# Mutations in a minibinder against a two-component response regulator

Target sequence: MEKKKILVIDDEVNVTSLVKTRLEFHNYYVVPCYTSKRGLEITIREKPDLILMDVMMPDINGYELCKELKANPKTRTVPVILFSAKESDKHKMHEKCMEVGAQDYILKPYEQKELLDKIEKIITKKR

Starting minibinder sequence: QLIIRFTEDGGSIEIRNKNGEVLLEIKLFMKNASGINDIEIKINTDDKEKIEKFRKDLDEIMEKYKEIKKEYPPEKAFILLLSDIQDAVVRFAQ

Predicted complex (target, then binder):
Amino acid sequence: MEKKKILVIDDEVNVTSLVKTRLEFHNYYVVPCYTSKRGLEITIREKPDLILMDVMMPDINGYELCKELKANPKTRTVPVILFSAKESDKHKMHEKCMEVGAQDYILKPYEQKELLDKIEKIITKKR
Amino acid sequence: QLIIRFTEDGGSIEIRNKNGEVLLEIKLFMKNASGINDIEIKINTDDKEKIEKFRKDLDEIMEKYKEIKKEYPPEKAFILLLSDIQDAVVRFAQ
């Protein structure tokens, strides 16, 4: 059984550390990426099974990076889950998710079980 | 807003309301690699039900931590502990 690879794109190092360690505890292989600028490059290099991506990042926000990933033939098939604190309105978050091509979203703050359930749902559907 | 910090002797988690005011802050202090020496909790609400629920959640988390320490290196066990405490803090803020 080969471990599924998850790319985590988030500029908050302590948050990324907790997410990485929790996912590794659940037998995922985790690659951290602390800047959005390198997101496309690292996605092409690592070929992850799923991307977890924060929306609020200083250079390129997660919506724009998600659009970039979905426009590139080498990366567009990689599912993306967006983390957002800025959209408290679930209707607006769903619309943004559809607009940028993200597979799902999580509103901050969230429980780790919600994250794990969303990841499992997406990963178990892959062929 | 959730903030997580690692320090030389432990770590902390805090959650703030929309005005930036701290609703709950928990600090964990490690005297050595094998154990938590002290836990400081600051709660800025008088909602007894939320306070009791958080303290109950924390007790359960600390019992799980005892078992996790048996199977994992100390640093990973501590990060998993903080991850579990994060969930309790999120539930408290809801």
């Amino acid at each position: 059984m080969e471990k599924k690879k998850i790319l985590v794109i988030d500029d908050e190092v302590n948050v990324t550390s907790l997410v990485k360690t929790r996912l590794e505890f659940h037998n995922y292989y985790v690659v951290p990426c602390y800047t959005s600028k390198r997101g496309l490059e690292i996605t092409i290099r690592e070929k992850p099974d799923l991307i977890l991506m924060d929306v609020m990042m200083p250079d390129i926000n997660g919506y724009e990076l998600c659009k970039e990933l979905k426009a590139n033939p080498k990366t567009r098939t990689v599912p993306v889950i967006l983390f957002s604190a800025k959209e408290s309105d679930k209707h607006k978050m769903h619309e943004k998710c559809m607009e940028v091509g993200a597979q799902d979203y999580i509103l901050k703050p969230y429980e780790q079980k919600e994250l794990l359930d969303k990841i499992e749902k997406i990963i178990t559907k892959k062929r | 807003q959730l903030i997580i910090r690692f320090t030389e002797d432990g770590g902390s988690i805090e959650i703030r309301n929309k005005n930036g005011e701290v609703l709950l802050e928990i600090k964990l202090f490690m005297k050595n690699a094998s154990g938590i020496n002290d836990i400081e909790i600051k709660i800025n609400t008088d909602d007894k039900e939320k306070i009791e629920k958080f303290r109950k959640d924390l007790d359960e988390i600390m019992e799980k931590y005892k078992e996790i320490k048996k199977e994992y290196p100390p640093e990973k066990a501590f990060i998993l502990l903080l991850s579990d405490i994060q969930d309790a803090v999120v539930r408290f803020a809801q």

The target was a two-component system response regulator, possibly a single domain of it, from unclassified Candidatus Omnitrophota. Its site comprised a helical face bearing Asn14, Leu18, Thr21, Arg22 and Phe25, and a neighbouring segment from Pro109 to Lys113. The 94-residue binder met this surface mainly through its second helix and first strand.

Every structure and binding outcome described here was predicted by computation, and none was measured. Each design was made from, and compared with, the best one so far, called the incumbent. Residues belong to the binder unless identified as the target's.

## The polar middle of helix 2

Mutation of Asp87 to Phe had a strongly negative predicted effect. The aspartate had rested against target Glu111 and Gln112 and hydrogen-bonded to the latter's backbone, whereas the variant could not be placed reliably. Losing that bond, or adding a bulky ring, may have outweighed any relief from separating two negative charges.

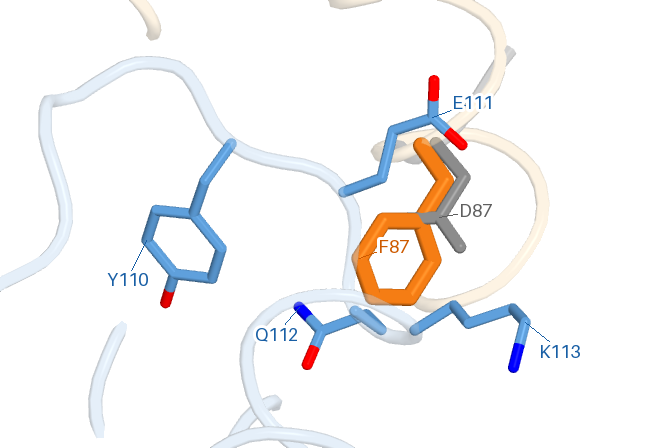
Asp87 to Phe, laid onto the incumbent's pose, with the old side chain gray, the new one orange and target Tyr110, Glu111, Gln112 and Lys113 blue. Each close-up shows one of several predicted models, with close polar atoms joined by dashes; the text counts only contacts that most of the models share.

Changing Ser83 to Asn made the modelled interaction much weaker. Serine had formed a hydrogen bond with target Arg22, and no dependable binding mode emerged without it. Asparagine can also form hydrogen bonds, so its greater size or different geometry was a plausible cause.

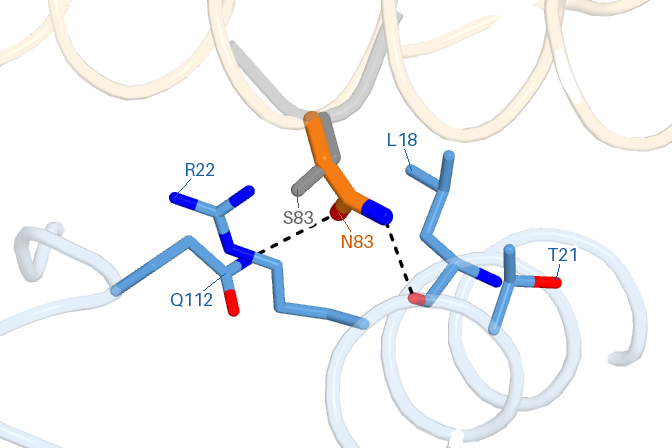
Ser83 to Asn beside target Leu18, Thr21, Arg22 and Gln112.

## Helix 1 and the contacts with the target's helical face

Glu52 to Lys was predicted to be helpful, and this design became the incumbent. Neither side chain at this helix 1 position kept contact with the target, and a backbone hydrogen bond between Ile4 and target Asn14 disappeared. The contacts did not explain the gain.

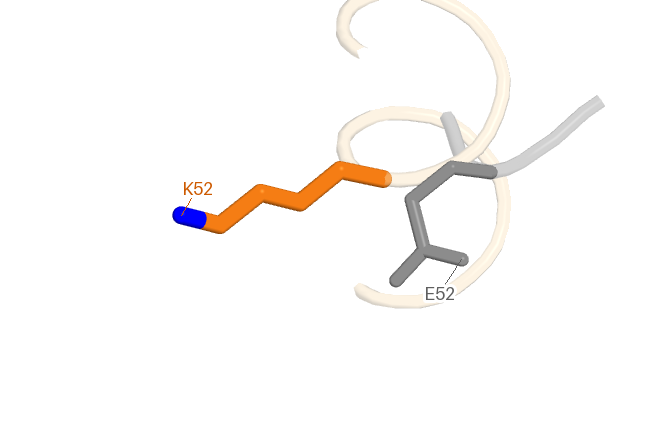
Glu52 to Lys, with no target residue near enough to draw.

With Ile4 to Gln, the modelled interaction got weaker. Isoleucine on strand 1 had lain against target Leu18, while glutamine found no lasting partner, suggesting that a polar amide was a poor match for this hydrophobic spot.

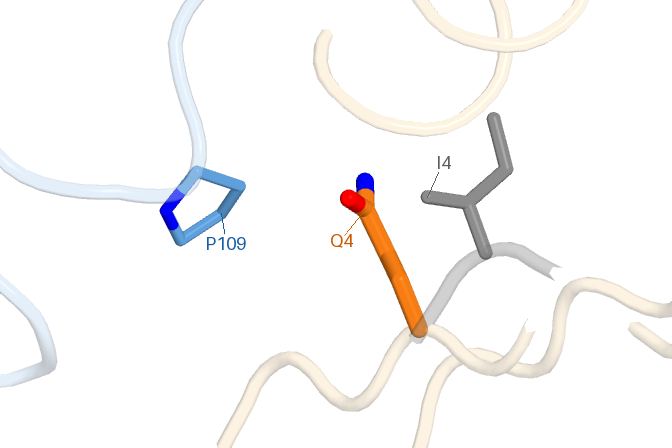
Ile4 to Gln near target Pro109, with the earlier binder laid onto the new pose.

One design combined Phe6 to Ile, Tyr72 to Asp, Leu80 to Asn and Asp87 to Glu, and was predicted to be very harmful. Phe6 had touched target Asn14, Tyr72 and Leu80 had shared target Phe25, and Asp87 had bonded to the backbone of target Gln112. The variant had no well-defined placement. Polar groups facing the target's aromatic ring may have contributed, but no single mutation could be blamed.

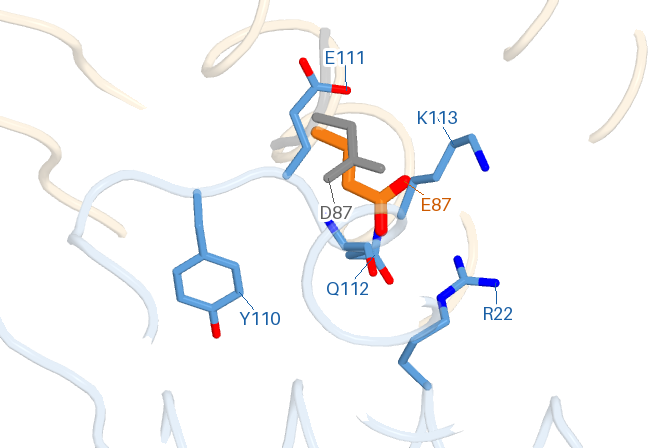
Asp87 to Glu, overlaid on the incumbent's pose, with target Arg22 and Tyr110 through Lys113.

For Lys76 to Phe, the predicted effect was positive, and the mutation was carried forward. Lysine, early in helix 2, had only grazed target Thr21 and Glu24; phenylalanine settled against both and reached target Phe25. The ring probably extended the nonpolar contact surface. Elsewhere, Ile4 recovered its backbone hydrogen bond with target Asn14, and Phe6 met target Ser17.

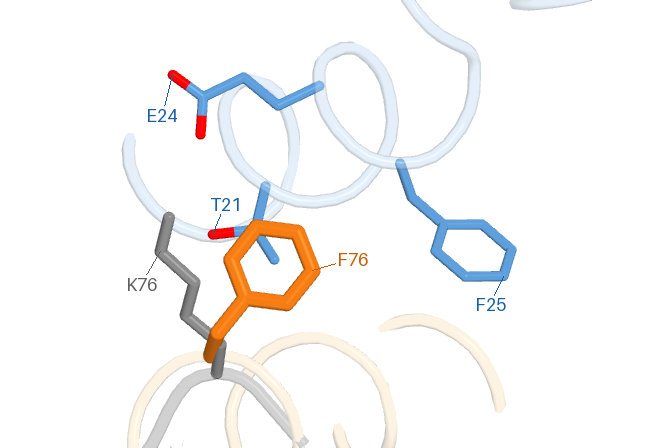
Lys76 to Phe with target Thr21, Glu24 and Phe25.

Together, Ile4 to Val, Gly35 to Glu, Ile79 to Leu and Gln94 to Asn strengthened the modelled interaction, and all four entered the incumbent. Val4 stayed on target Leu18 but lacked the backbone bond to target Asn14, while Leu79 preserved the contacts with target Leu18 and Thr21. Position 35 remained out of contact, and position 94 gave up a marginal touch on target Glu111. Ile68 now reached target Phe25, and Ser83 no longer leaned on target Leu18. The benefit could not be assigned to any one change.

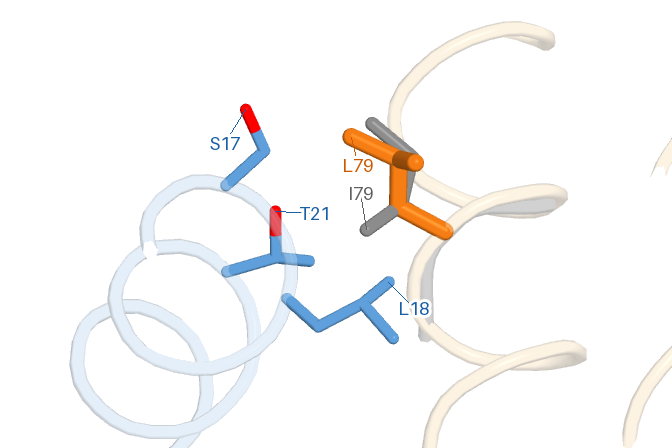
Ile79 to Leu with target Ser17, Leu18 and Thr21.

Val4 to Lys left the modelled interaction far weaker. Valine had sat against target Leu18, and with lysine the binder's position became uncertain. As with glutamine, the likely difficulty was a polar group, here a charged one, beside a hydrophobic partner.

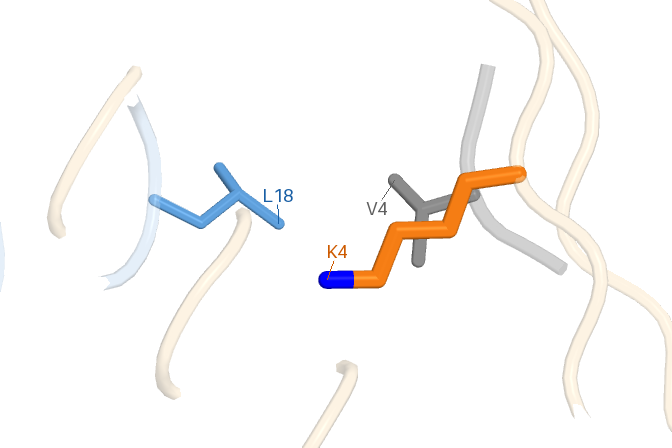
Val4 to Lys, superimposed on the incumbent's pose, beside target Leu18.

The combination of Phe6 to Tyr, Ile68 to His, Leu82 to Ile and Arg91 to Ala had a large negative predicted effect. In the incumbent, Phe6 had contacted target Asn14 and Leu18, Ile68 target Phe25, and Leu82 target Leu18, while Arg91 had formed a salt bridge with target Glu111. No trustworthy complex was obtained for the variant. Alanine cannot form that bridge, but its share of the loss was not isolated.

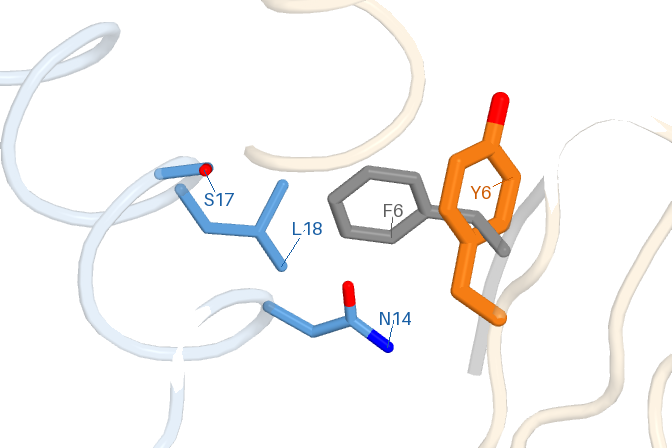
Phe6 to Tyr, laid onto the incumbent's pose, with target Asn14, Ser17 and Leu18.

## The length of helix 2 and the start of strand 1

Glu75 to Lys was predicted to be harmless but brought no clear gain, so the incumbent stayed. Neither residue engaged the target steadily, which may be why the charge reversal was tolerated. Leu80 gained a backbone hydrogen bond with target Arg22, while Ile68 lost touch with target Phe25.

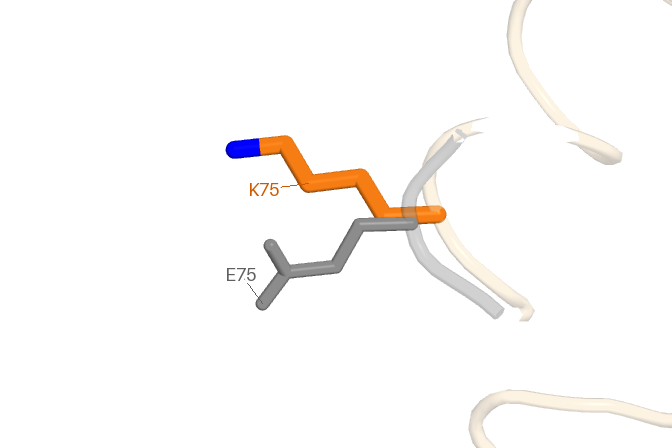
Glu75 to Lys, with no target residue within drawing range.

Leu80 to Gln, Ser83 to Asp, Asp87 to Gly and Val90 to Leu jointly made the modelled interaction much weaker. The original residues had lined the binding face of helix 2, spanning the site from target Phe25 past Arg22 to the Pro109 loop. The variant could not be positioned with confidence. Lost nonpolar contact, altered hydrogen bonds and a helix-loosening glycine were all possible causes.

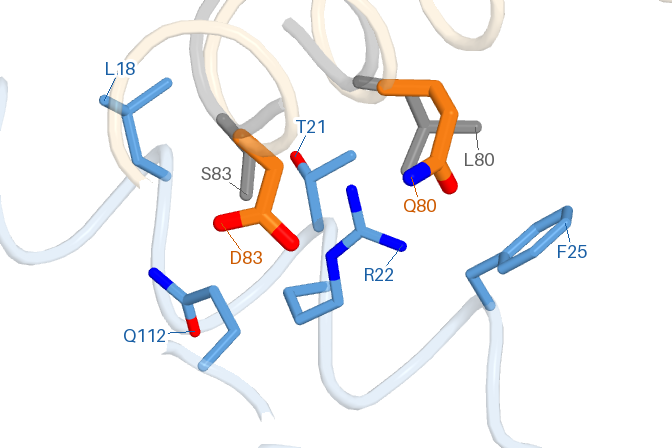
Ser83 to Asp and Leu80 to Gln, overlaid on the incumbent's pose, with target Leu18, Thr21, Arg22, Phe25 and Gln112.

Leu2 to Ile left the modelled interaction essentially unchanged and was not retained. Both isomers merely brushed target Pro109. Asp87 lost its contact with target Glu111, along with the close approach of their like charges.

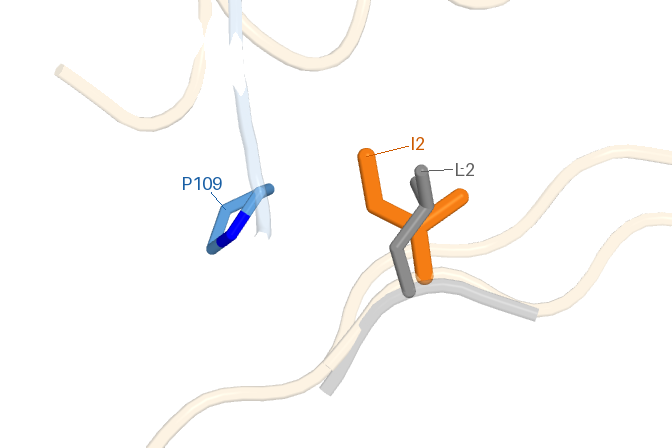
Leu2 to Ile near target Pro109.

Asp84 to Pro was predicted to be severely harmful. Aspartate had made a salt bridge with target Arg22, and the proline variant lacked a reliable binding mode. Proline removes both the charge and a backbone hydrogen-bond donor, so either the missing bridge or a distorted helix 2 could have been responsible.

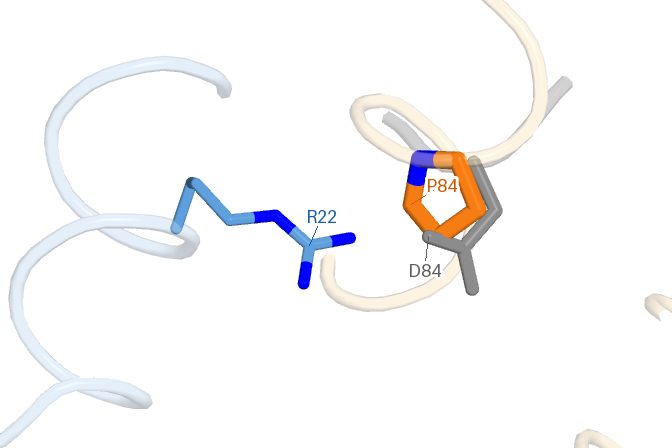
Asp84 to Pro, superimposed on the incumbent's pose, with target Arg22.

For Leu2 to Tyr, the predicted effect was strongly negative. The faint contact with target Pro109 vanished, Val4 came off target Leu18, and Asp87 came off target Glu111. That last loss had been tolerated with Ile2, so disturbance of strand 1 by the larger ring seemed the likelier explanation.

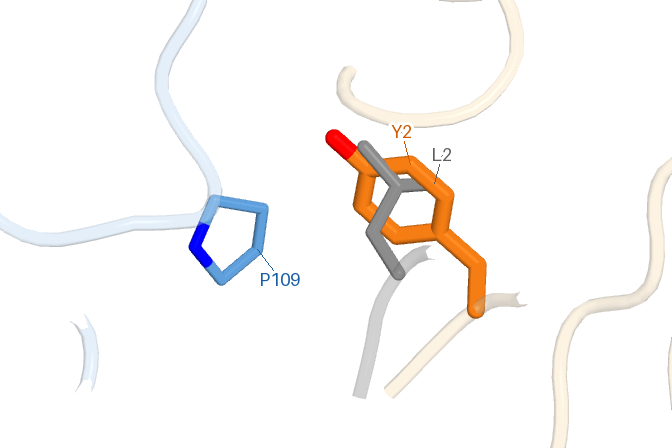
Leu2 to Tyr near target Pro109.

Replacing Leu80 with Trp greatly weakened the modelled interaction. Leucine had fitted against target Thr21, Arg22 and Phe25, whereas tryptophan kept only the latter two. Ile68 also parted from target Phe25, and Phe76 from target Glu24, as though the indole had crowded its neighbours.

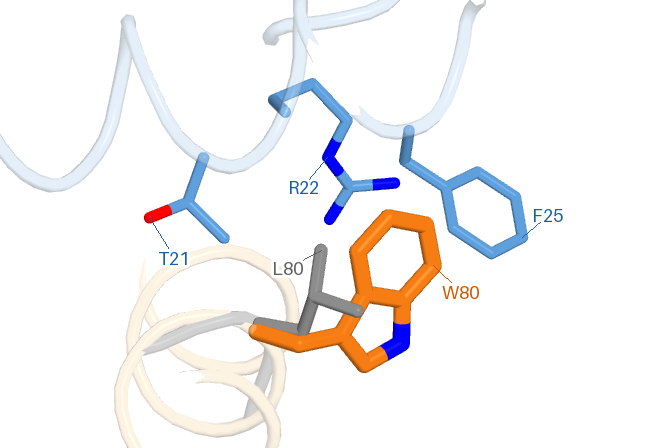
Leu80 to Trp with target Thr21, Arg22 and Phe25.

Val90 to Met was predicted to be highly harmful. Valine had nestled against target Pro109, Tyr110 and Glu111, but methionine touched only the proline. A short, branched side chain apparently matched this loop better than a long, flexible one.

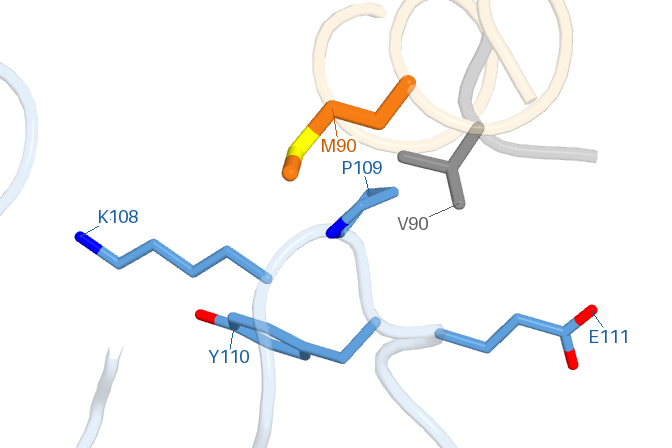
Val90 to Met with target Lys108, Pro109, Tyr110 and Glu111.

Leu80 to Val had a negative predicted effect. Valine retained target Thr21 and Phe25 but not Arg22, and Asp87 drew away from target Glu111. A new contact between Lys64 and target Phe25 and a hydrogen bond from Asn94 to target Glu111 did not compensate. Taken with the tryptophan result, this suggested that leucine's intermediate size suited the position.

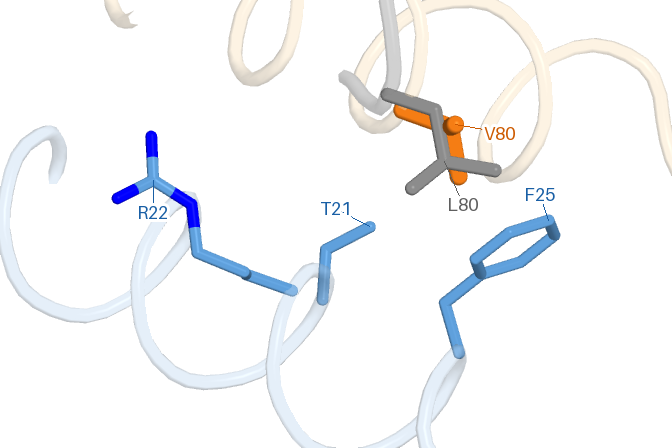
Leu80 to Val with target Thr21, Arg22 and Phe25.

## The interface as a whole

The best design carried Ile4 to Val, Gly35 to Glu, Glu52 to Lys, Lys76 to Phe, Ile79 to Leu and Gln94 to Asn. Its interface was confidently predicted, and its modelled interaction was far stronger than that of the starting binder.

Final minibinder sequence: QLIVRFTEDGGSIEIRNKNGEVLLEIKLFMKNASEINDIEIKINTDDKEKIKKFRKDLDEIMEKYKEIKKEYPPEFAFLLLLSDIQDAVVRFAN

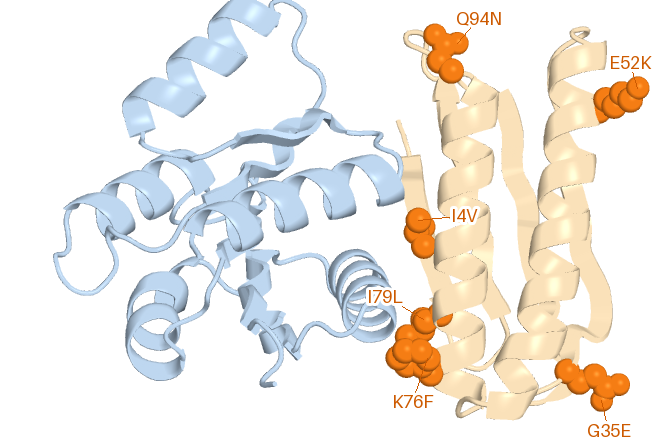
The final complex, with the target pale blue, the binder pale orange and side chains that differ from the start as orange spheres.

The predictions favored hydrophobic cover over the target's helical face. Val4, Phe6, Leu79 and Leu82 surrounded target Leu18, while Ile68, Tyr72, Phe76 and Leu80 gathered around target Phe25. Single mutations most directly supported an aliphatic residue at position 4, phenylalanine over lysine at 76, and leucine at 80.

Further along helix 2, they favored closely fitted polar groups: Ser83 and Asp84 for target Arg22, and Asp87 for the backbone of target Gln112. A compact Val90 suited the target's Pro109 loop, and Arg91 paired with target Glu111, although it was never tested alone. Lys52 was favored for no evident structural reason. The predictions argued against polar or charged side chains at position 4, bulkier replacements at 2, 80, 83, 87 and 90, a shorter one at 80, and proline at 84.